# Shaping a nanobody against a GTP pyrophosphokinase

The target is a GTP pyrophosphokinase from Lactobacillaceae. The site combines two stretches of its chain, each part helix and part loop.

Target sequence: MINQRRSFMNVKKIRDIFNTSEINLGIEAEELAQLARMYQTYESAQQEIATKLENLDAEFQLNYNHNPIHHLEGRMKDPQSLMGKLQRKGLPLDINVIPNEIFDIAGIRVITNYIDDIYTVERLLVAQDDVKLLKRKDYVKDPKPSGYRSLHLVVEIPVFMSTGVKHMPVEIQVRTIGMDMWASLEHKLRYKTDSERAEEFADNLIGYANELNQIEQNFQNIHREL

The binder is a 120-residue nanobody, starting from: EVQLVESGGGLVQAGGSLRLSCAASGFTYRIPNMYWYRQAPGKEREWVAAITRDGITNYADSVKGRFTISRDNSKNTVYLQMNSLKPEDTAVYYCNVAAEIAPYLPRYYWGQGTQVTVSS

Predicted complex (target, then binder):
């Protein structure tokens, strides 16, 4: 079983956030319930993608004696962050609008063992009949100026609920262990420092990203020869 | 106290036009994003249009090209110009305001609504 850290936004937690807040946000009870059901549907979509990835990884091991996936991490945008994004974009708090405009509510991070495994994972997932690729940005081949490397996908899948099918977007970030180490630590460093000190270390961080990439290329070359 | 006063509803023939207004007052932080919703008998309330404090507009697909949202920030008033009206546009139209109580943390307020009836 691939190790998975799950972070759930369940119906009770959504209600507790809005019902126990000292700040009444003017959200009606029925709208709150619809929002909670929306989040549950996003969690279902996330779980279906995770299951697809686990099945593909297991099949690849059987066929090729190699697991491309190291582990999966699930993420959900918290409701307050969603409200902030809706405010900035001038979008309504409306369950019929949000899935068409906001793509990062449900997220999966796929941590791969080797760099080539990033593209193996992408190919195997997108080839599934019920997976529709909506967006693709390849920061592995074209890193951000900061040194950030990752493959970003937005996919859409059907979620079959008792009330009918819902087509839900899921954001997927596919990256190696080294790329994930760099991204995680870069984020922590930026959170604790001001813009002046961040620029002081920026070139060092770019250098570290390049060094990690070279180390991972070297490991992959050894792997290919075995 | 945030207060919302809608006006401009009424009876109009299909193909006609109406202009709704919503005057909003009582904001304590920033000029709010403003919205129109509507609710037809026996149906759920649905979003119609939105305008940000900076003038960025968004529309539901069912009204795109026929309705225009605008605002007058000096009067804190939002307008909905409704053209080429259809019987399907018959509904109570509600003004909704997302009044910021802190940066990007809105509180939602609703007006009482104004009836729009489109006859064939």
């Amino acid at each position: 079983m691939i190790n998975q850290r799950r972070s759930f936004m369940n119906v009770k937690k959504i209600r507790d956030i809005f019902n126990t807040s000292e700040i009444n946000l003017g959200i009606e009870a029925e709208e709150l319930a619809q929002l909670a059901r929306m989040y549950q549907t996003y969690e279902s979509a996330q779980q279906e993608i995770a299951t697809k990835l686990e099945n593909l990884d297991a099949e690849f091991q059987l066929n090729y004696n190699h697991n491309p996936i190291h582990h999966l991490e699930g993420r959900m945008k918290d409701p307050q962050s969603l409200m902030g994004k809706l405010q900035r974009k001038g979008l309504p708090l409306d369950i019929n609008v949000i899935p068409n405009e906001i793509f990062d509510i449900a997220g999966i991070r796929v941590i791969t063992n080797y760099i080539d495994d990033i593209y193996t994972v992408e190919r195997l997932l997108v080839a599934q009949d019920d997976v529709k690729l909506l967006k693709r940005k390849d920061y592995v081949k074209d890193p951000k100026p900061s040194g950030y490397r990752s493959l970003h996908l937005v996919v859409e899948i059907p979620v079959f609920m008792s009330t009918g099918v819902k087509h839900m977007p899921v954001e997927i970030q596919v990256r190696t262990i080294g790329m994930d180490m760099w991204a995680s630590l870069e984020h922590k460093l930026r959170y604790k420092t001001d813009s002046e000190r961040a620029e002081e270390f920026a070139d060092n961080l770019i250098g570290y990203a390049n060094e990690l990439n070279q180390i991972e290329q070297n490991f992959q070359n050894i792997h290919r020869e075995l | 106290e945030v207060q919302l006063v809608e006006s401009g509803g009424g009876l109009v023939q299909a193909g006609g036009s109406l202009r709704l207004s919503c005057a909003a007052s009582g904001f304590t932080y920033r000029i709010p994003n403003m919205y129109w919703y509507r609710q037809a008998p026996g149906k759920e309330r649905e979003w119609v249009a939105a305008i940000t404090r900076d003038g960025i507009t968004n529309y539901a697909d069912s009204v795109k090209g026929r309705f225009t949202i605008s605002r007058d920030n000096s009067k804190n008033t939002v307008y909905l110009q409704m053209n080429s009206l259809k019987p399907e546009d018959t509904a109570v139209y509600y003004c909704n305001v997302a009044a910021e109580i802190a940066p990007y943390l809105p509180r939602y307020y609703w007006g009482q609504g104004t009836q729009v009836t489109v006859s064939s």

Numbering runs sequentially along each chain, without an antibody scheme. All structures and outcomes here are model predictions, untested by experiment. Each design makes its changes to the baseline, the best binder so far.

## CDR3 and CDR2 at the target surface

Does P106I with Y108S weaken or strengthen the predicted grip on the target?

It weakens it greatly. In the starting binder, Pro106 rests on the target's Met83 and Gln87, while Tyr108 pairs backbones with Leu25 and lies against Ile27, Met83 and Leu93. The new design has no reliable pose. Serine probably cannot replace the ring's broad hydrophobic contact, though either change could be responsible.

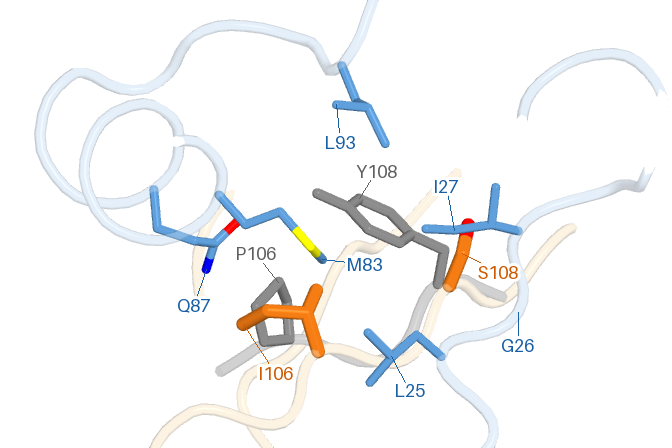
Y108S and P106I laid onto the earlier pose near the target's Leu25, Ile27, Met83, Gln87 and Leu93, with old side chains gray, new ones orange and target residues blue. Each close-up shows one of several predicted models, with close polar atoms joined by dashes; the text follows the consensus of the predictions, so the two can differ.

Up, down or flat: predicted binding after N33S and T52N?

Up. The binder's Thr52 only grazes the target's Gly90, whereas Asn52 hydrogen-bonds to the backbone of Gln87 and Arg88. Its longer amide may suit the exposed backbone at this helix end. Ser33 gives up Asn33's bond to Gln87, and the pose shifts, bringing the binder's Ile56 onto the target's Lys89. The pair joins the baseline.

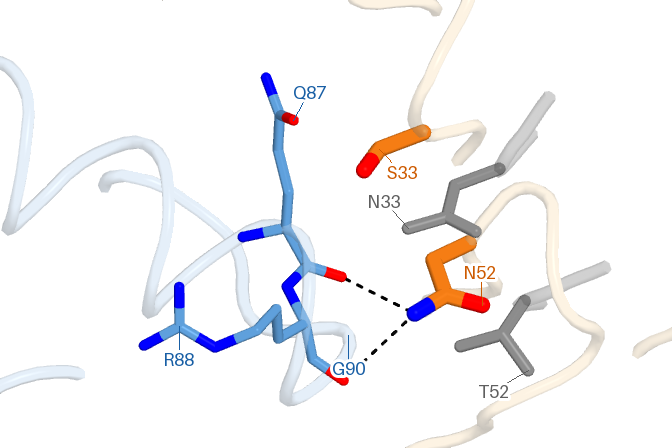
T52N and N33S beside the target's Gln87, Arg88 and Gly90.

Compared with the baseline, is the version with N52T and P103E predicted to bind better?

No, it falls far behind. Restoring threonine removes the amide that bonds to the target's Gln87 and Arg88, and glutamate replaces a proline that just brushes Phe18 and Gln80. No dependable pose emerges. Since the starting binder docks with Thr52, the trouble may involve a less rigid CDR3, or Thr52 paired with Ser33.

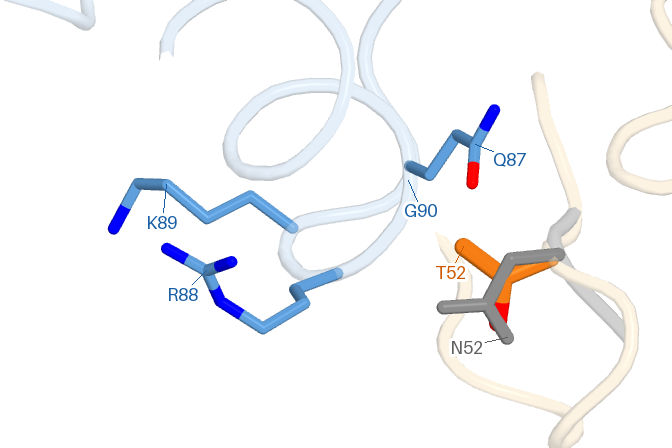
N52T laid onto the earlier pose, near the target's Gln87, Arg88, Lys89 and Gly90.

Do A50S and P106L loosen or tighten the modelled grip?

They loosen it. Ser50 turns a faint contact with the target's Gly90 into a backbone hydrogen bond, and Leu106 sits on Met83 as proline does. The binder's Tyr37 also gains a bond to the target's Asp94, but Ile56 and Ile101 lose their packing on its Lys89 and Ile27. Added hydrogen bonds apparently need not make up for lost packing.

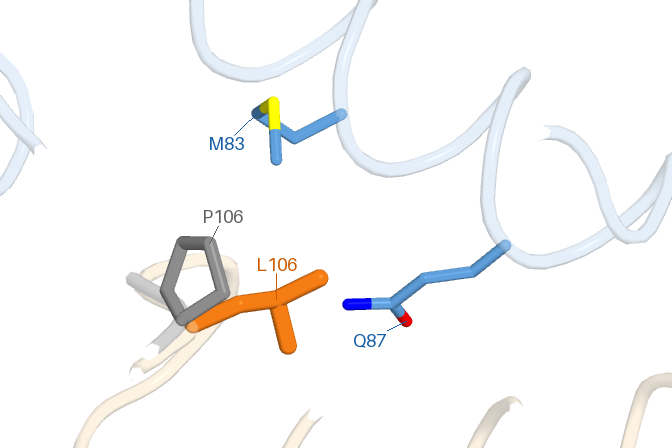
P106L beside the target's Met83 and Gln87.

Is predicted binding up, down or flat after A50Q and Y108I?

Sharply down. In the baseline, the binder's Ala50 lies just at the target's Gly90, and Tyr108 contacts Leu93 while its backbone bonds to Glu31. The new design cannot be placed with confidence. Glutamine may be too large for its spot, or branched isoleucine a poor substitute for a flat ring.

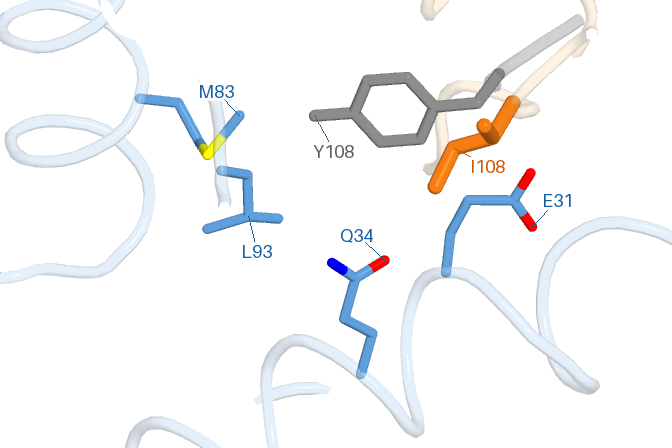
Y108I laid onto the earlier pose, near the target's Glu31, Gln34, Met83 and Leu93.

Does the version with P103N and L105I improve on the baseline's predicted binding?

No, it is far worse. The binder's Leu105 nestles against the target's Phe18 and Ile27, while Pro103 makes little contact, and with both replaced the pose is uncertain. Isoleucine is just as hydrophobic, so its branching near the backbone, or the loss of proline's stiffness, may disturb the loop.

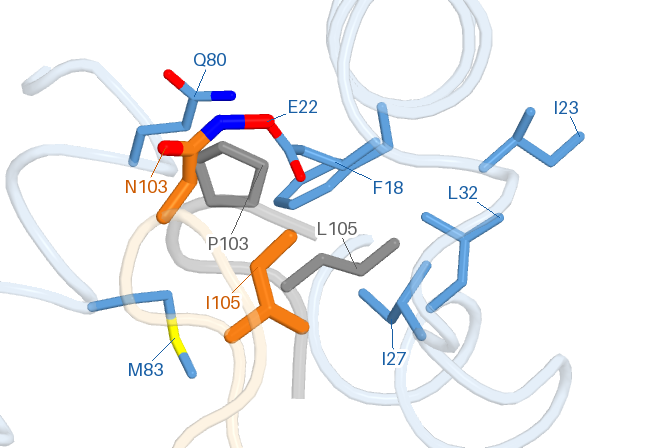
L105I and P103N near the target's Phe18, Ile23, Ile27 and Gln80.

## The CDR loops around the target's helix end

Is the predicted grip weaker or stronger with P32A and Y35W?

Much weaker. The binder's Pro32 leans on the target's Gln87 and Tyr35 on Pro92, but the new design finds no convincing pose. Aromatic rings stack well on proline, yet tryptophan may be too bulky here. Alanine also offers Gln87 less surface.

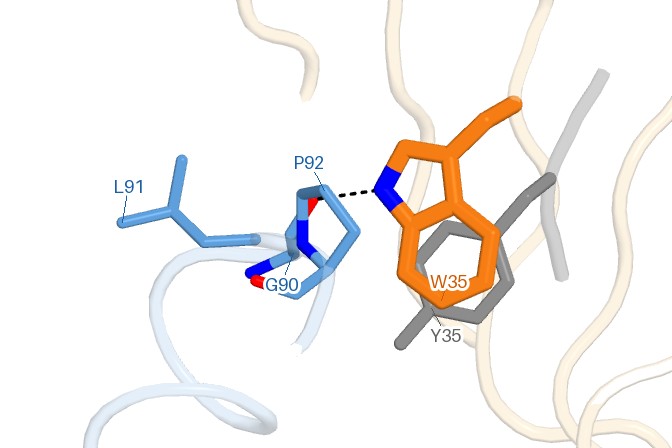
Y35W beside the target's Gly90, Leu91 and Pro92.

Which way does predicted binding move after N52V and L105V?

Far down. Valine's side chain cannot make Asn52's hydrogen bonds to the target's Gln87 and Arg88, and it has less reach than Leu105 toward Phe18 and Ile27. The pose is unresolved, so the two effects cannot be separated.

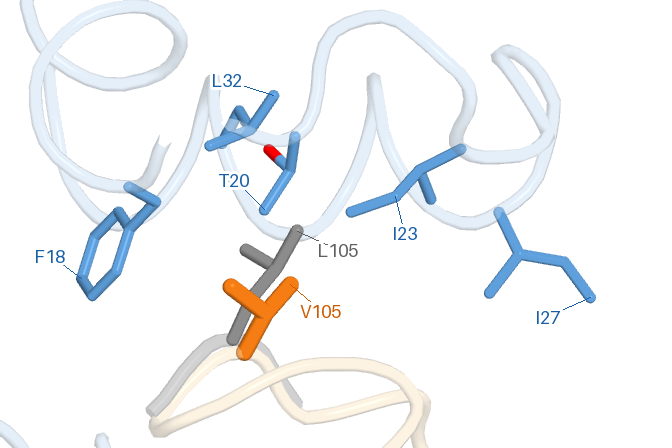
L105V near the target's Phe18, Ile23 and Ile27.

Next to the baseline, does the design with P32V and A98G bind better in the model?

Yes, binding improves. Val32 keeps proline's contact with the target's Gln87, and neither alanine nor glycine at 98 touches the target steadily. Elsewhere, the binder's Arg107 gains a salt bridge to the target's Glu31, and its Tyr104 leaves Met83. Freer backbones may let the loops settle, though the contacts do not establish this. Both changes carry forward.

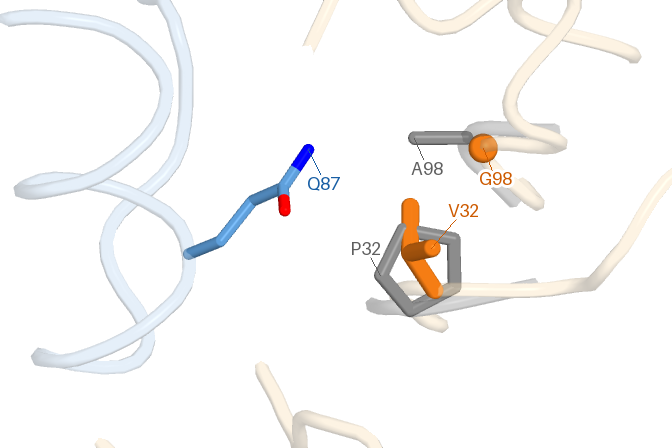
P32V and A98G near the target's Gln87.

Do Y29S and P106S weaken or strengthen the predicted hold?

They strengthen it. Position 29 has no lasting target contact before or after. Ser106 stays on the target's Met83 and adds a backbone hydrogen bond to Gln80, perhaps because serine has the backbone NH that proline lacks. The pose shifts: the binder's Val32 and Ser33 meet the target's Arg88 and Gln87, and Tyr35 bonds to the Leu91 backbone, while Asn52 and Asn58 shed some contacts. This design becomes the baseline.

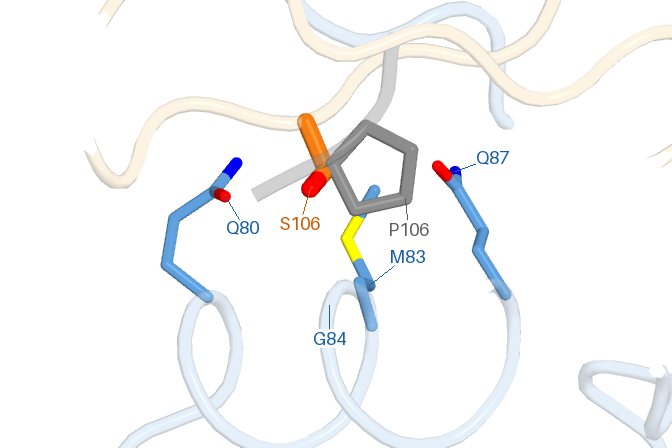
P106S near the target's Gln80, Met83, Gly84 and Gln87, with the old binder laid onto the new pose.

## CDR3 between the target's two stretches

Up, down or flat: modelled binding after I56K and R107A?

Down by a wide margin. The binder's Arg107 lies along the target's Asn24 and Leu25 and hydrogen-bonds with both Asn24 and Gln87, whereas Ala107 only meets Ile27. Lys56 reaches the target's Lys89, which Ile56 does not hold in this baseline, but both are positively charged. The pose moves, undoing the recent gains at binder positions 32, 33 and 35.

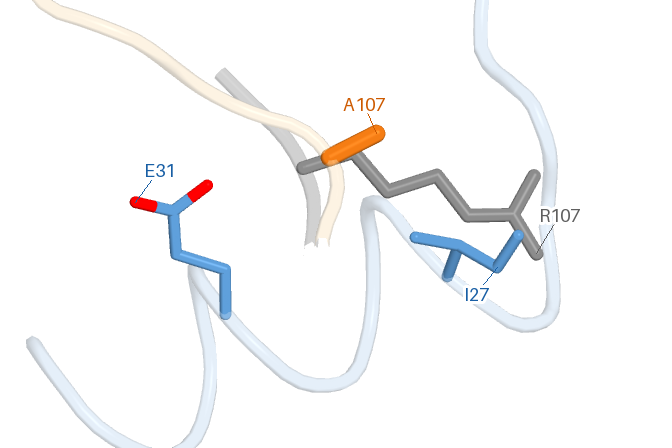
R107A near the target's Ile27 and Glu31, with the old binder laid onto the new pose.

Against the baseline, is the version with G98D and S106G predicted to bind better?

No, binding declines steeply. Gly98 merely skims the target's Gln87, while Asp98 lands near Glu31, where like charges probably repel. Gly106 trades serine's contacts with the target's Gln80 and Met83 for a backbone bond to Glu31. The pose shifts, again costing contacts at binder positions 32, 33 and 35.

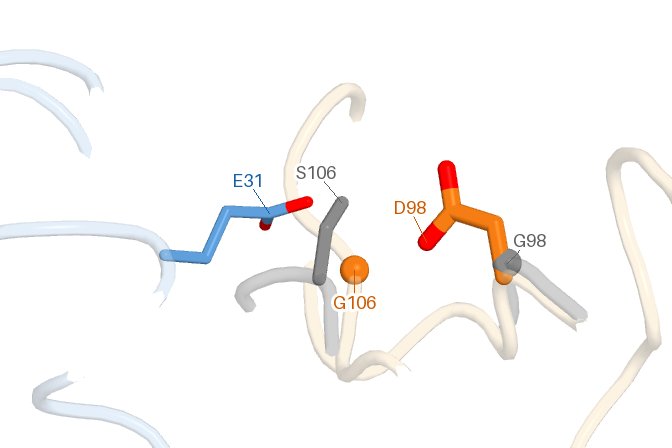
S106G and G98D near the target's Glu31, with the old binder laid onto the new pose.

Do A99V and R107A make the predicted grip weaker or stronger?

Weaker. Val99 loses Ala99's backbone bond to the target's Gln87, and Ala107 again touches only Ile27. The binder's Val32 and Ser33 lose their packing as the pose moves. Both designs with R107A fall behind, suggesting that arginine's reach matters, although it is never changed alone.

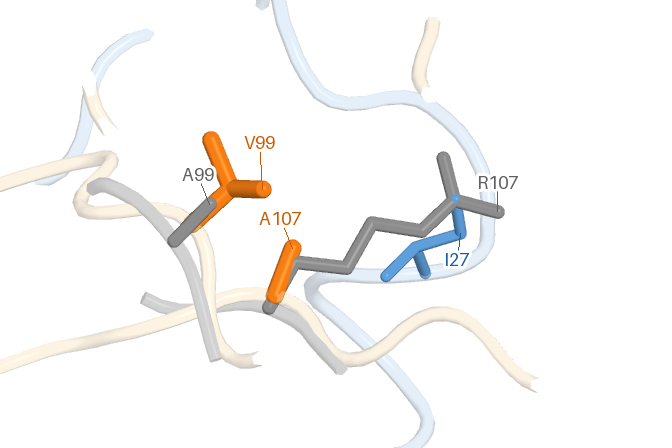
R107A and A99V near the target's Ile27, with the old binder laid onto the new pose.

Does predicted binding rise, fall or hold after S106N and Y108F?

It falls. Asn106 rests on the target's Gln87 in place of serine's contacts with Gln80 and Met83. Phe108 keeps tyrosine's backbone pairing with the target's Leu25 and most of its packing, but loses Leu93. A ring seems to preserve the pose, and either change could explain the decline.

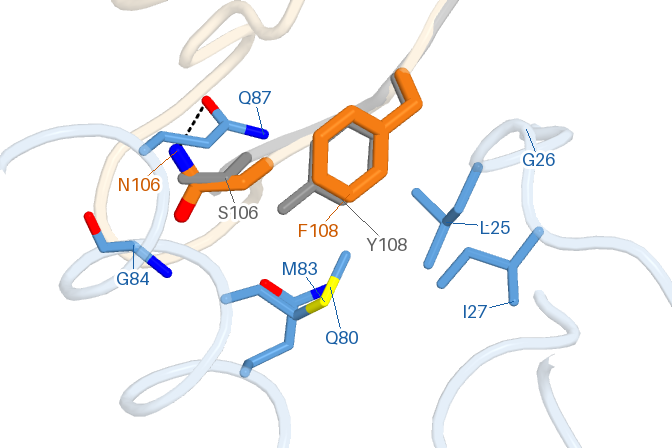
Y108F and S106N near the target's Leu25, Gly26, Gln80, Met83 and Gln87.

## What the target wants

The best design carries Y29S, P32V, N33S, T52N, A98G and P106S. It is predicted to bind far better than the start, with moderate confidence in its interface.

Final sequence: EVQLVESGGGLVQAGGSLRLSCAASGFTSRIVSMYWYRQAPGKEREWVAAINRDGITNYADSVKGRFTISRDNSKNTVYLQMNSLKPEDTAVYYCNVGAEIAPYLSRYYWGQGTQVTVSS

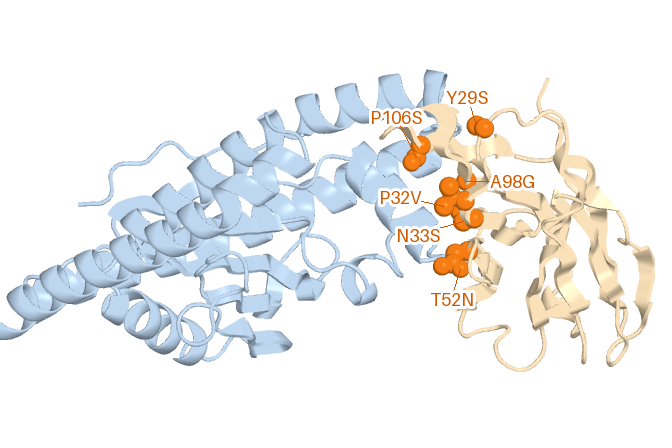
The whole final complex, with the target pale blue, the binder pale orange and side chains that differ from the start as orange spheres.

Because the changes come in pairs, each position's role is an inference. In CDR3, the predictions favor a long arginine at 107 along the target's Asn24 and Leu25, and tyrosine at 108 against Met83, Gln87 and Leu93. They also favor leucine at 105, serine at 106 beside the target's Gln80 and Met83, and small residues at 98 and 99.

At the target's helix end, they favor compact Val32 and Ser33 against Gln87, with the amides of Asn52 and Asn58 bonding to the backbone of Arg88 and Gly90. Throughout the gains, the binder keeps aromatic Tyr35 and Trp47 for the target's Pro92, and Arg45 for its acidic Glu28, joined in the final design by Glu31.

The predictions disfavor designs that put an acid near the target's Glu31, remove the ring at binder position 108, shorten Arg107, replace Pro103 or Leu105, or add bulk at 35 or 50.